A site built largely from loops, and rich in proline, poses a particular chemical problem. Its rings and short aliphatic side chains offer only small nonpolar patches, and these lie among acidic residues and exposed backbone groups that are costly to strip of water. The target here, a cupin from a Rhodospirillales bacterium, presents such a site to a helical minibinder of 69 residues. All structures and effects described below come from comparing computed models, and none has been measured.

The target sequence is MIGDFNEIDIEGGWETPEGYPPTVGSKILSGGLDEANRTGRCTLLMRYLPGTDDPRVLSHDFFEEVWVLDGEMDWLDADGGIVQHIPKNSYVCRPPHVPHGPFRSKTGCLILVNFYYADEGE

The starting binder sequence is QKTFKSRKDYEQYMERYEKKSKKNIRKTAKENGISDEKIEKYFNSPYYKFGYSQTYKYYEDLYKKQQKQ

Backbone model:
């Protein structure tokens, strides 16, 4: 995006991000991270096909913000029970090092994701 | 919150966890038309292995915390 509004094709052009199950697709809308220097930000769309199960419990040293634009997902406990149902218009900001997952999306979903490093780690 | 009764219980749980998650990922991927070749490429990737190592570390730390009481 170069300062203009652009219509995004949400029907195709998805690429599975490294480490994600093949039913997950992403599109980078803007930016990028430089993890070696702990700088930058990026904004992505992520699409989960119906029934997607991501069994990972992950954390990272940057902030993550998520908005559920369409569909829904569930945060699961270790035995597959639902810890939290996460409907459309749910929002979260995860500071660095906060563990998250596993997740499942029974119906599939579309989420807006923003990754960034905060200045001075503040 | 998951609790572990012993070291053996923790080890058996992690083995089941990975086995079950692979089964679920295969099933869902096939239901969405993902080829077997693409599914196996994912499971053999270093990024898959890295994601599971983080998950193992998370549950190992949880187990150790429970032993300290």
């Amino acid at each position: 995006m170069i300062g203009d509004f652009n219509e995004i094709d949400i029907e195709g052009g998805w690429e599975t991000p490294e480490g994600y199950p093949p039913t997950v697709g992403s599109k980078i809308l803007s930016g990028g991270l430089d993890e070696a220097n702990r700088t930058g930000r990026c904004t992505l769309l992520m699409r989960y096909l119906p029934g997607t199960d991501d069994p990972r419990v992950l954390s990272h040293d940057f902030f993550e913000e998520v908005w559920v634009l369409d569909g829904e997902m569930d945060w699961l406990d270790a035995d597959g029970g639902i810890v939290q149902h996460i409907p459309k218009n749910s929002y979260v900001c995860r500071p660095p090092h906060v563990p998250h997952g596993p997740f499942r999306s029974k119906t599939g979903c579309l989420i807006l994701v923003n990754f960034y490093y905060a200045d001075e780690g503040e | 919150q998951k609790t572990f009764k012993s070291r053996k219980d923790y080890e058996q749980y992690m083995e089941r966890y990975e086995k079950k998650s692979k089964k679920n990922i295969r099933k869902t991927a096939k239901e969405n038309g993902i080829s077997d070749e693409k599914i196996e490429k994912y499971f053999n990737s270093p990024y898959y292995k890295f994601g599971y190592s983080q998950t193992y570390k998370y549950y190992e730390d949880l187990y150790k915390k429970q032993q300290k009481q």

In the starting model, the binder's first helix runs past target Leu49, Pro50, Gly51, Asp53, Pro55 and Ala78. The following loop and second helix meet the target stretch from Tyr20 to Pro22, while the third helix reaches Glu18, Val57, Leu58 and Pro99. Each variant is compared with the parent sequence, meaning the best design up to that point.

Changing binder Thr28 to Ala, in the first helix, gives a better predicted binder. Threonine packs against target Gly51 and hydrogen bonds to its backbone. Alanine keeps only the packing, while binder Ile34 gains a contact with target Thr23. A methyl group may sit more comfortably against glycine's exposed backbone, and alanine also favors a helix more than threonine does. Ala28 enters the parent sequence.

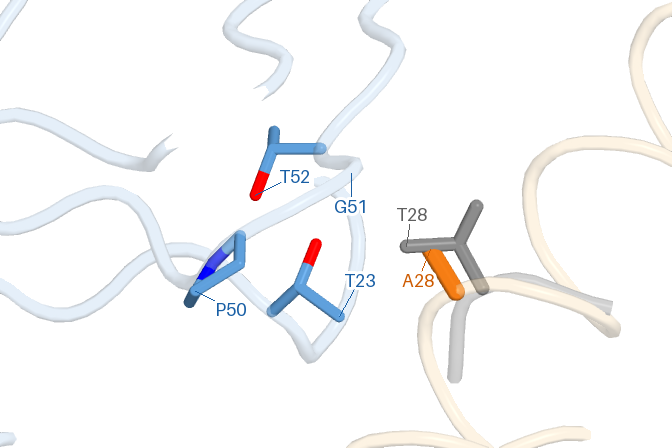
Binder Thr28 to Ala beside target Pro50, Gly51 and Thr52, with the old side chain in gray, the new one in orange and target residues in blue. The close-ups each come from a single predicted structure, whose polar contacts are dashed; the discussion ignores those that don't recur across predictions.

With Gln54 to Ala, in the third helix, the variant is a poorer predicted binder. Glutamine lies against target Leu58, whereas alanine only grazes Leu58 and Val57. The methylene groups of the longer side chain probably supply useful packing despite its polar tip, and Gln54 stays.

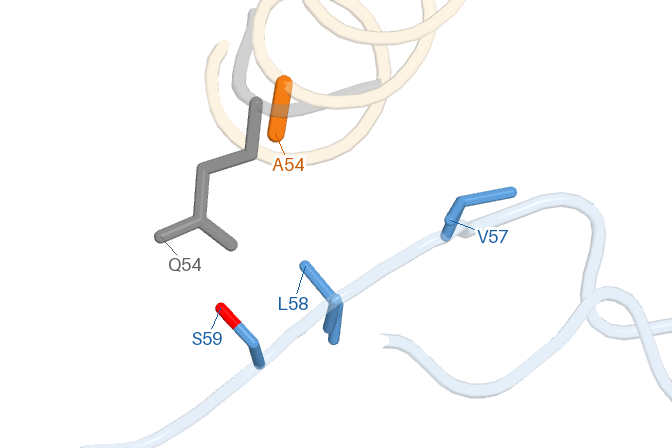
Binder Gln54 to Ala, with target Val57, Leu58 and Ser59.

The substitution of Asn32 to Arg, in the first helix, makes a far poorer predicted binder. Asparagine rests on target Leu49 and hydrogen bonds to the backbone of Pro50. The arginine variant has no reliable modelled placement, so its contacts are unknown, but a long, charged side chain may be unable to reproduce this close arrangement.

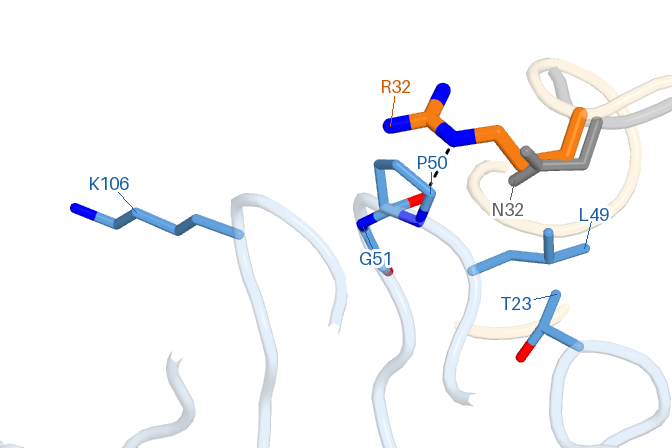
Binder Asn32 to Arg, with target Leu49, Pro50 and Gly51.

A poorer predicted binder results from Ile34 to Thr, in the loop after the first helix. Isoleucine covers both Pro22 and Thr23 of the target, but threonine reaches only Pro22. Both residues are branched, so the cost probably reflects the loss of length and nonpolar surface. Isoleucine is retained.

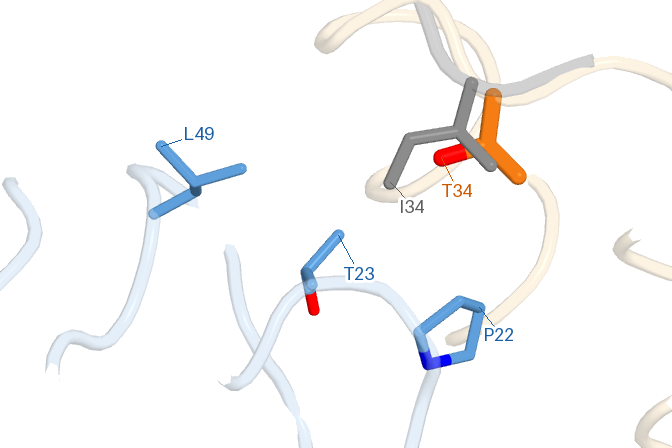
Binder Ile34 to Thr, with target Pro22, Thr23 and Leu49.

The variant carrying Asn32 to Ser is a much poorer predicted binder, and its position on the target is uncertain. Serine can form hydrogen bonds, but may be too short to reach the Pro50 backbone while also covering Leu49. Excess size or charge therefore cannot be the whole explanation at this position.

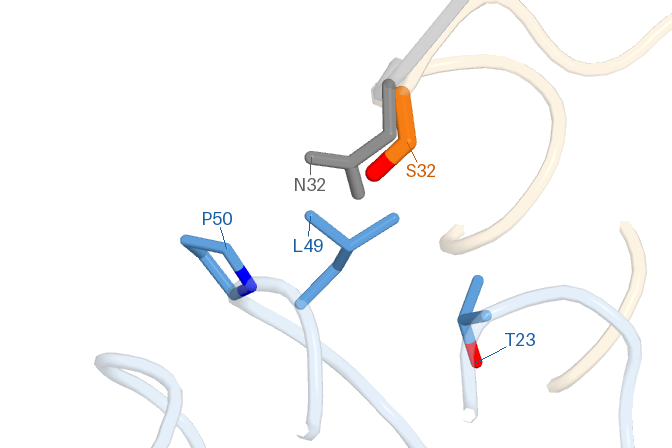
Binder Asn32 to Ser, with target Thr23, Leu49 and Pro50.

Replacing Asn32 with Trp also yields a far poorer predicted binder, with no dependable model of the complex. An indole ring could in principle pack on target Leu49, but its bulk and differently placed hydrogen bond donor seem ill suited to the Pro50 backbone.

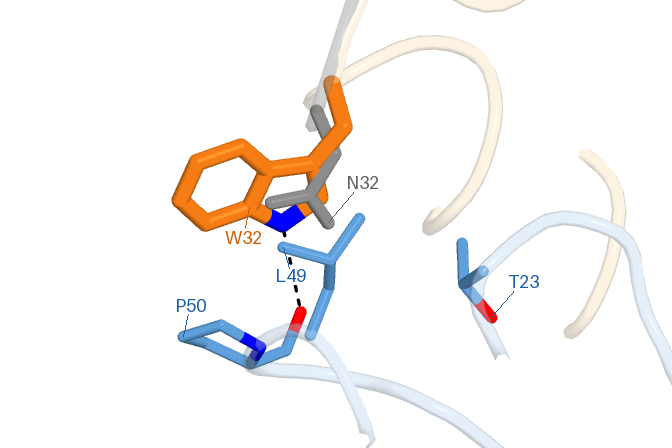
Binder Asn32 to Trp, with target Thr23, Leu49 and Pro50.

When Lys38, in the second helix, is changed to Ser, the result is a poorer predicted binder. Neither residue touches the target consistently, so the contacts do not explain the difference. Lysine's charge or its greater helix propensity might contribute, and it remains in place.

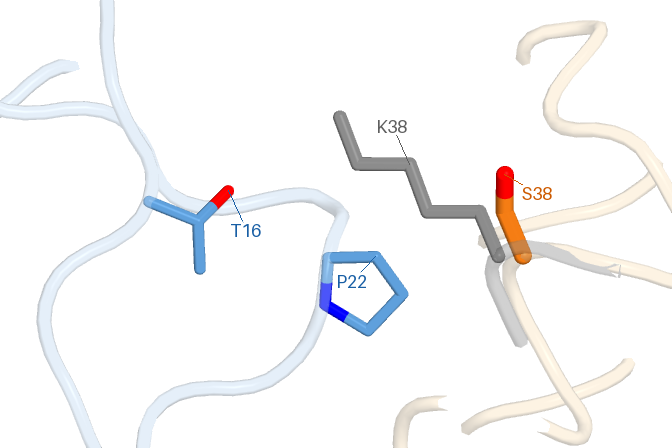
Binder Lys38 to Ser, with target Thr16 and Pro22.

Tyr58 to His, in the third helix, leaves predicted binding about the same. Tyrosine packs on target Val57 and Pro99, and the smaller histidine ring keeps only Val57. This suggests that the reach to Pro99 adds little. The parent sequence keeps tyrosine.

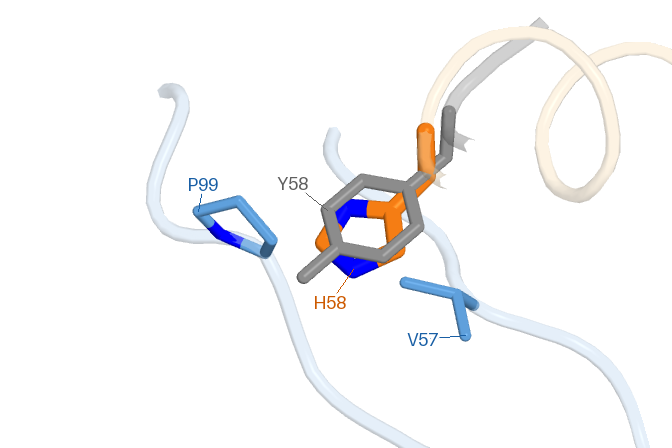
Binder Tyr58 to His, with target Val57 and Pro99.

Enlarging Tyr42 to Trp, in the second helix, produces a much poorer predicted binder. Tyrosine lies across target Tyr20, Pro21 and Pro22, in keeping with the tendency of aromatic faces to pack against proline rings. The tryptophan variant cannot be placed with confidence. Aromatic character alone is evidently insufficient, perhaps because the fused ring does not fit.

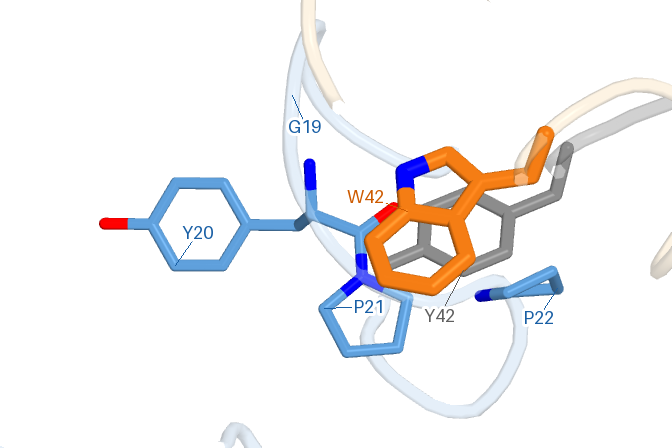
Binder Tyr42 to Trp, with target Gly19, Tyr20, Pro21 and Pro22.

Asn32 to Met likewise gives a far poorer predicted binder whose placement is unresolved. Methionine is flexible and could suit target Leu49, but its side chain has no donor for the Pro50 backbone. Taken with arginine, serine and tryptophan, this suggests that the position needs asparagine's particular combination of length and hydrogen bonding.

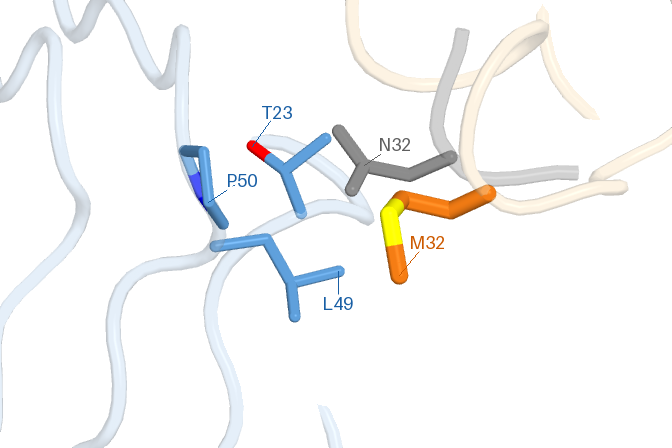
Binder Asn32 to Met, with target Thr23, Leu49 and Pro50.

On changing Ile25 to His, in the first helix, the design becomes a much poorer predicted binder. In the parent sequence, isoleucine touches both Pro21 and Pro55 of the target, while no trustworthy arrangement emerges for histidine. A flat, polar ring is plausibly a bad match for the nonpolar space between these prolines.

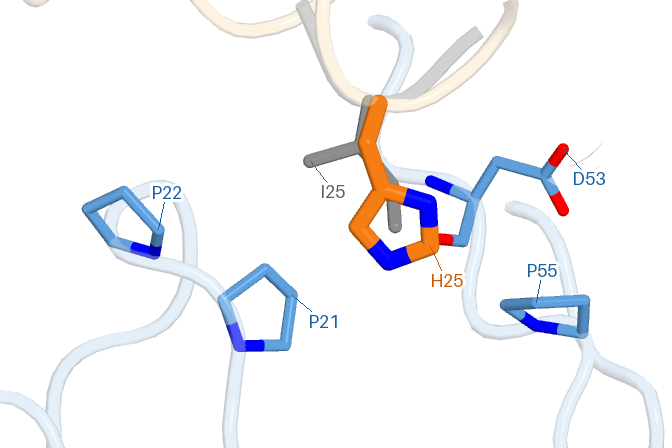
Binder Ile25 to His, with target Pro21, Pro22, Asp53 and Pro55.

The variant with Tyr13 to Phe, also in the first helix, is a better predicted binder. The tyrosine hydrogen bonds to the backbone of target Ala78. Phenylalanine, which lacks the hydroxyl, packs against that residue instead, and binder Tyr17 gains contact with it too. The hydrogen bond may not have repaid the cost of removing water from the hydroxyl. Phe13 joins Ala28 in the parent sequence.

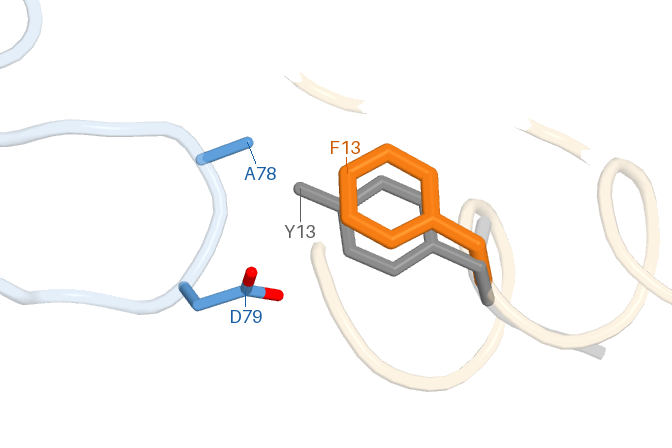
Binder Tyr13 to Phe, with target Ala78 and Asp79.

Substituting Leu for Tyr47, in the third helix, makes neither a better nor a poorer predicted binder. Tyrosine both packs on target Glu18 and hydrogen bonds to it. Leucine preserves only the packing, and binder Tyr17 loses its contact with target Ala78. Neither lost interaction appears essential, but with no gain the substitution is not carried forward.

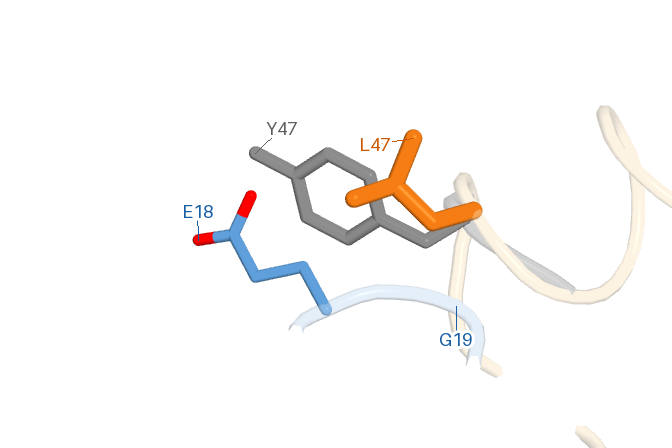
Binder Tyr47 to Leu, with target Glu18 and Gly19.

Tyr52 to Met, in the same helix, yields a better predicted binder. Although this tyrosine touches target Pro55 in the starting model, it makes no consistent target contact in the current parent sequence. Methionine does pack on Pro55, perhaps because its flexible chain adapts to the ring more readily. Binder Ile25 also trades its contact with target Pro21 for one with Asp53, and binder Tyr17 leaves target Ala78, so the benefit may involve a wider adjustment. Met52 is adopted.

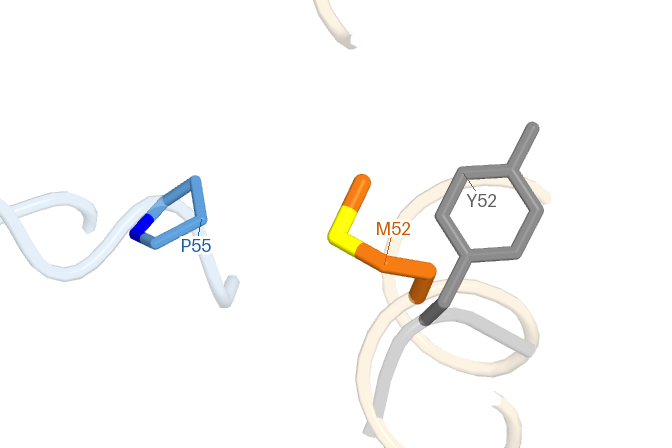
Binder Tyr52 to Met, with target Pro55.

Predicted binding is essentially unchanged by Ala29 to Gly, in the first helix. Alanine only brushes target Pro22 and Thr23, and glycine brushes Thr23 alone. Elsewhere, binder Ile39 gains packing on target Pro22, and binder Tyr42 packs on target Gly19 and hydrogen bonds to its backbone. These gains may be offset by glycine's low helix propensity, and alanine stays.

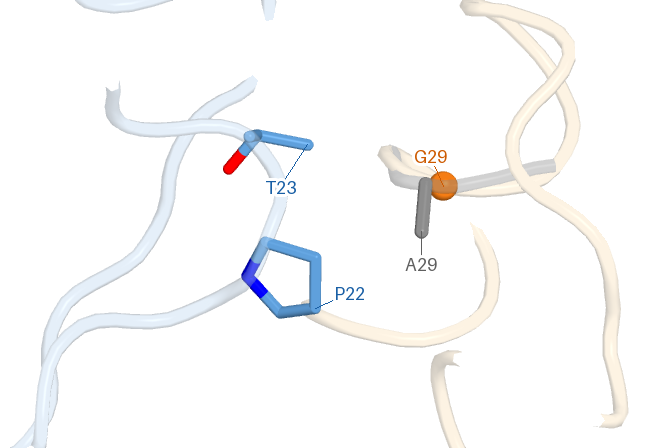
Binder Ala29 to Gly, with target Pro22 and Thr23.

The variant bearing Asp9 to His, in the first helix, is about as good a predicted binder as the parent sequence. Neither side chain engages the target steadily, which is consistent with the lack of effect. Asp9 is kept.

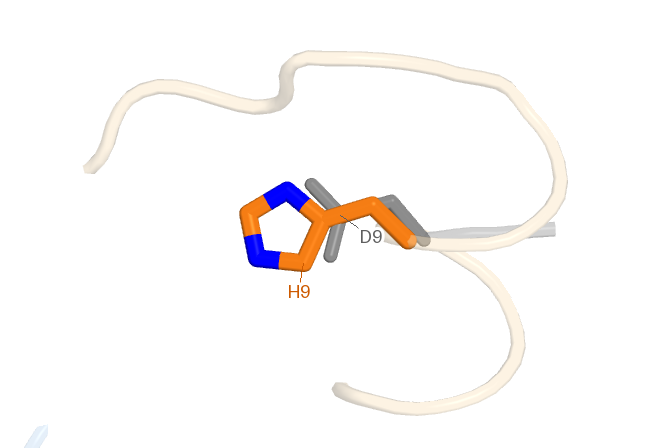
Binder Asp9 to His, with no target residue close enough to be drawn.

The best design overall combines Tyr13 to Phe, Thr28 to Ala and Tyr52 to Met. It is a far better predicted binder than the starting design, and its interface is modelled with confidence.

Its sequence is QKTFKSRKDYEQFMERYEKKSKKNIRKAAKENGISDEKIEKYFNSPYYKFGMSQTYKYYEDLYKKQQKQ

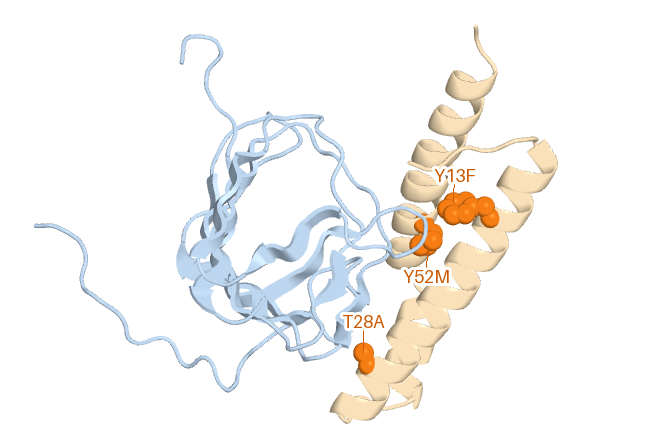
The whole final complex, with the target in pale blue, the binder in pale orange and the side chains that differ from the start as orange spheres.

For this target, the predictions favor closely fitted, mostly nonpolar packing with a well placed polar contact. The binder positions most sensitive to the changes tried are Asn32, a short amide against target Leu49 and the Pro50 backbone; Ile25, an aliphatic side chain on Pro55; and Tyr42, a single aromatic ring across Tyr20 to Pro22. Around them, the models prefer small Ala28 against Gly51, Phe13 against Ala78 and flexible Met52 against Pro55, with enough length at Ile34 and Gln54 to reach target Thr23 and Leu58 respectively. Binder positions 9, 29, 47 and 58 tolerate the alternatives tried.

The predictions argue against replacing binder Asn32, putting a polar ring at position 25, enlarging Tyr42 to tryptophan, or shortening Ile34, Gln54 or Lys38, although the role of that lysine is unexplained. They also caution against keeping a hydroxyl merely because it forms a hydrogen bond, since at positions 13 and 28 the nonpolar replacement is the better predicted choice.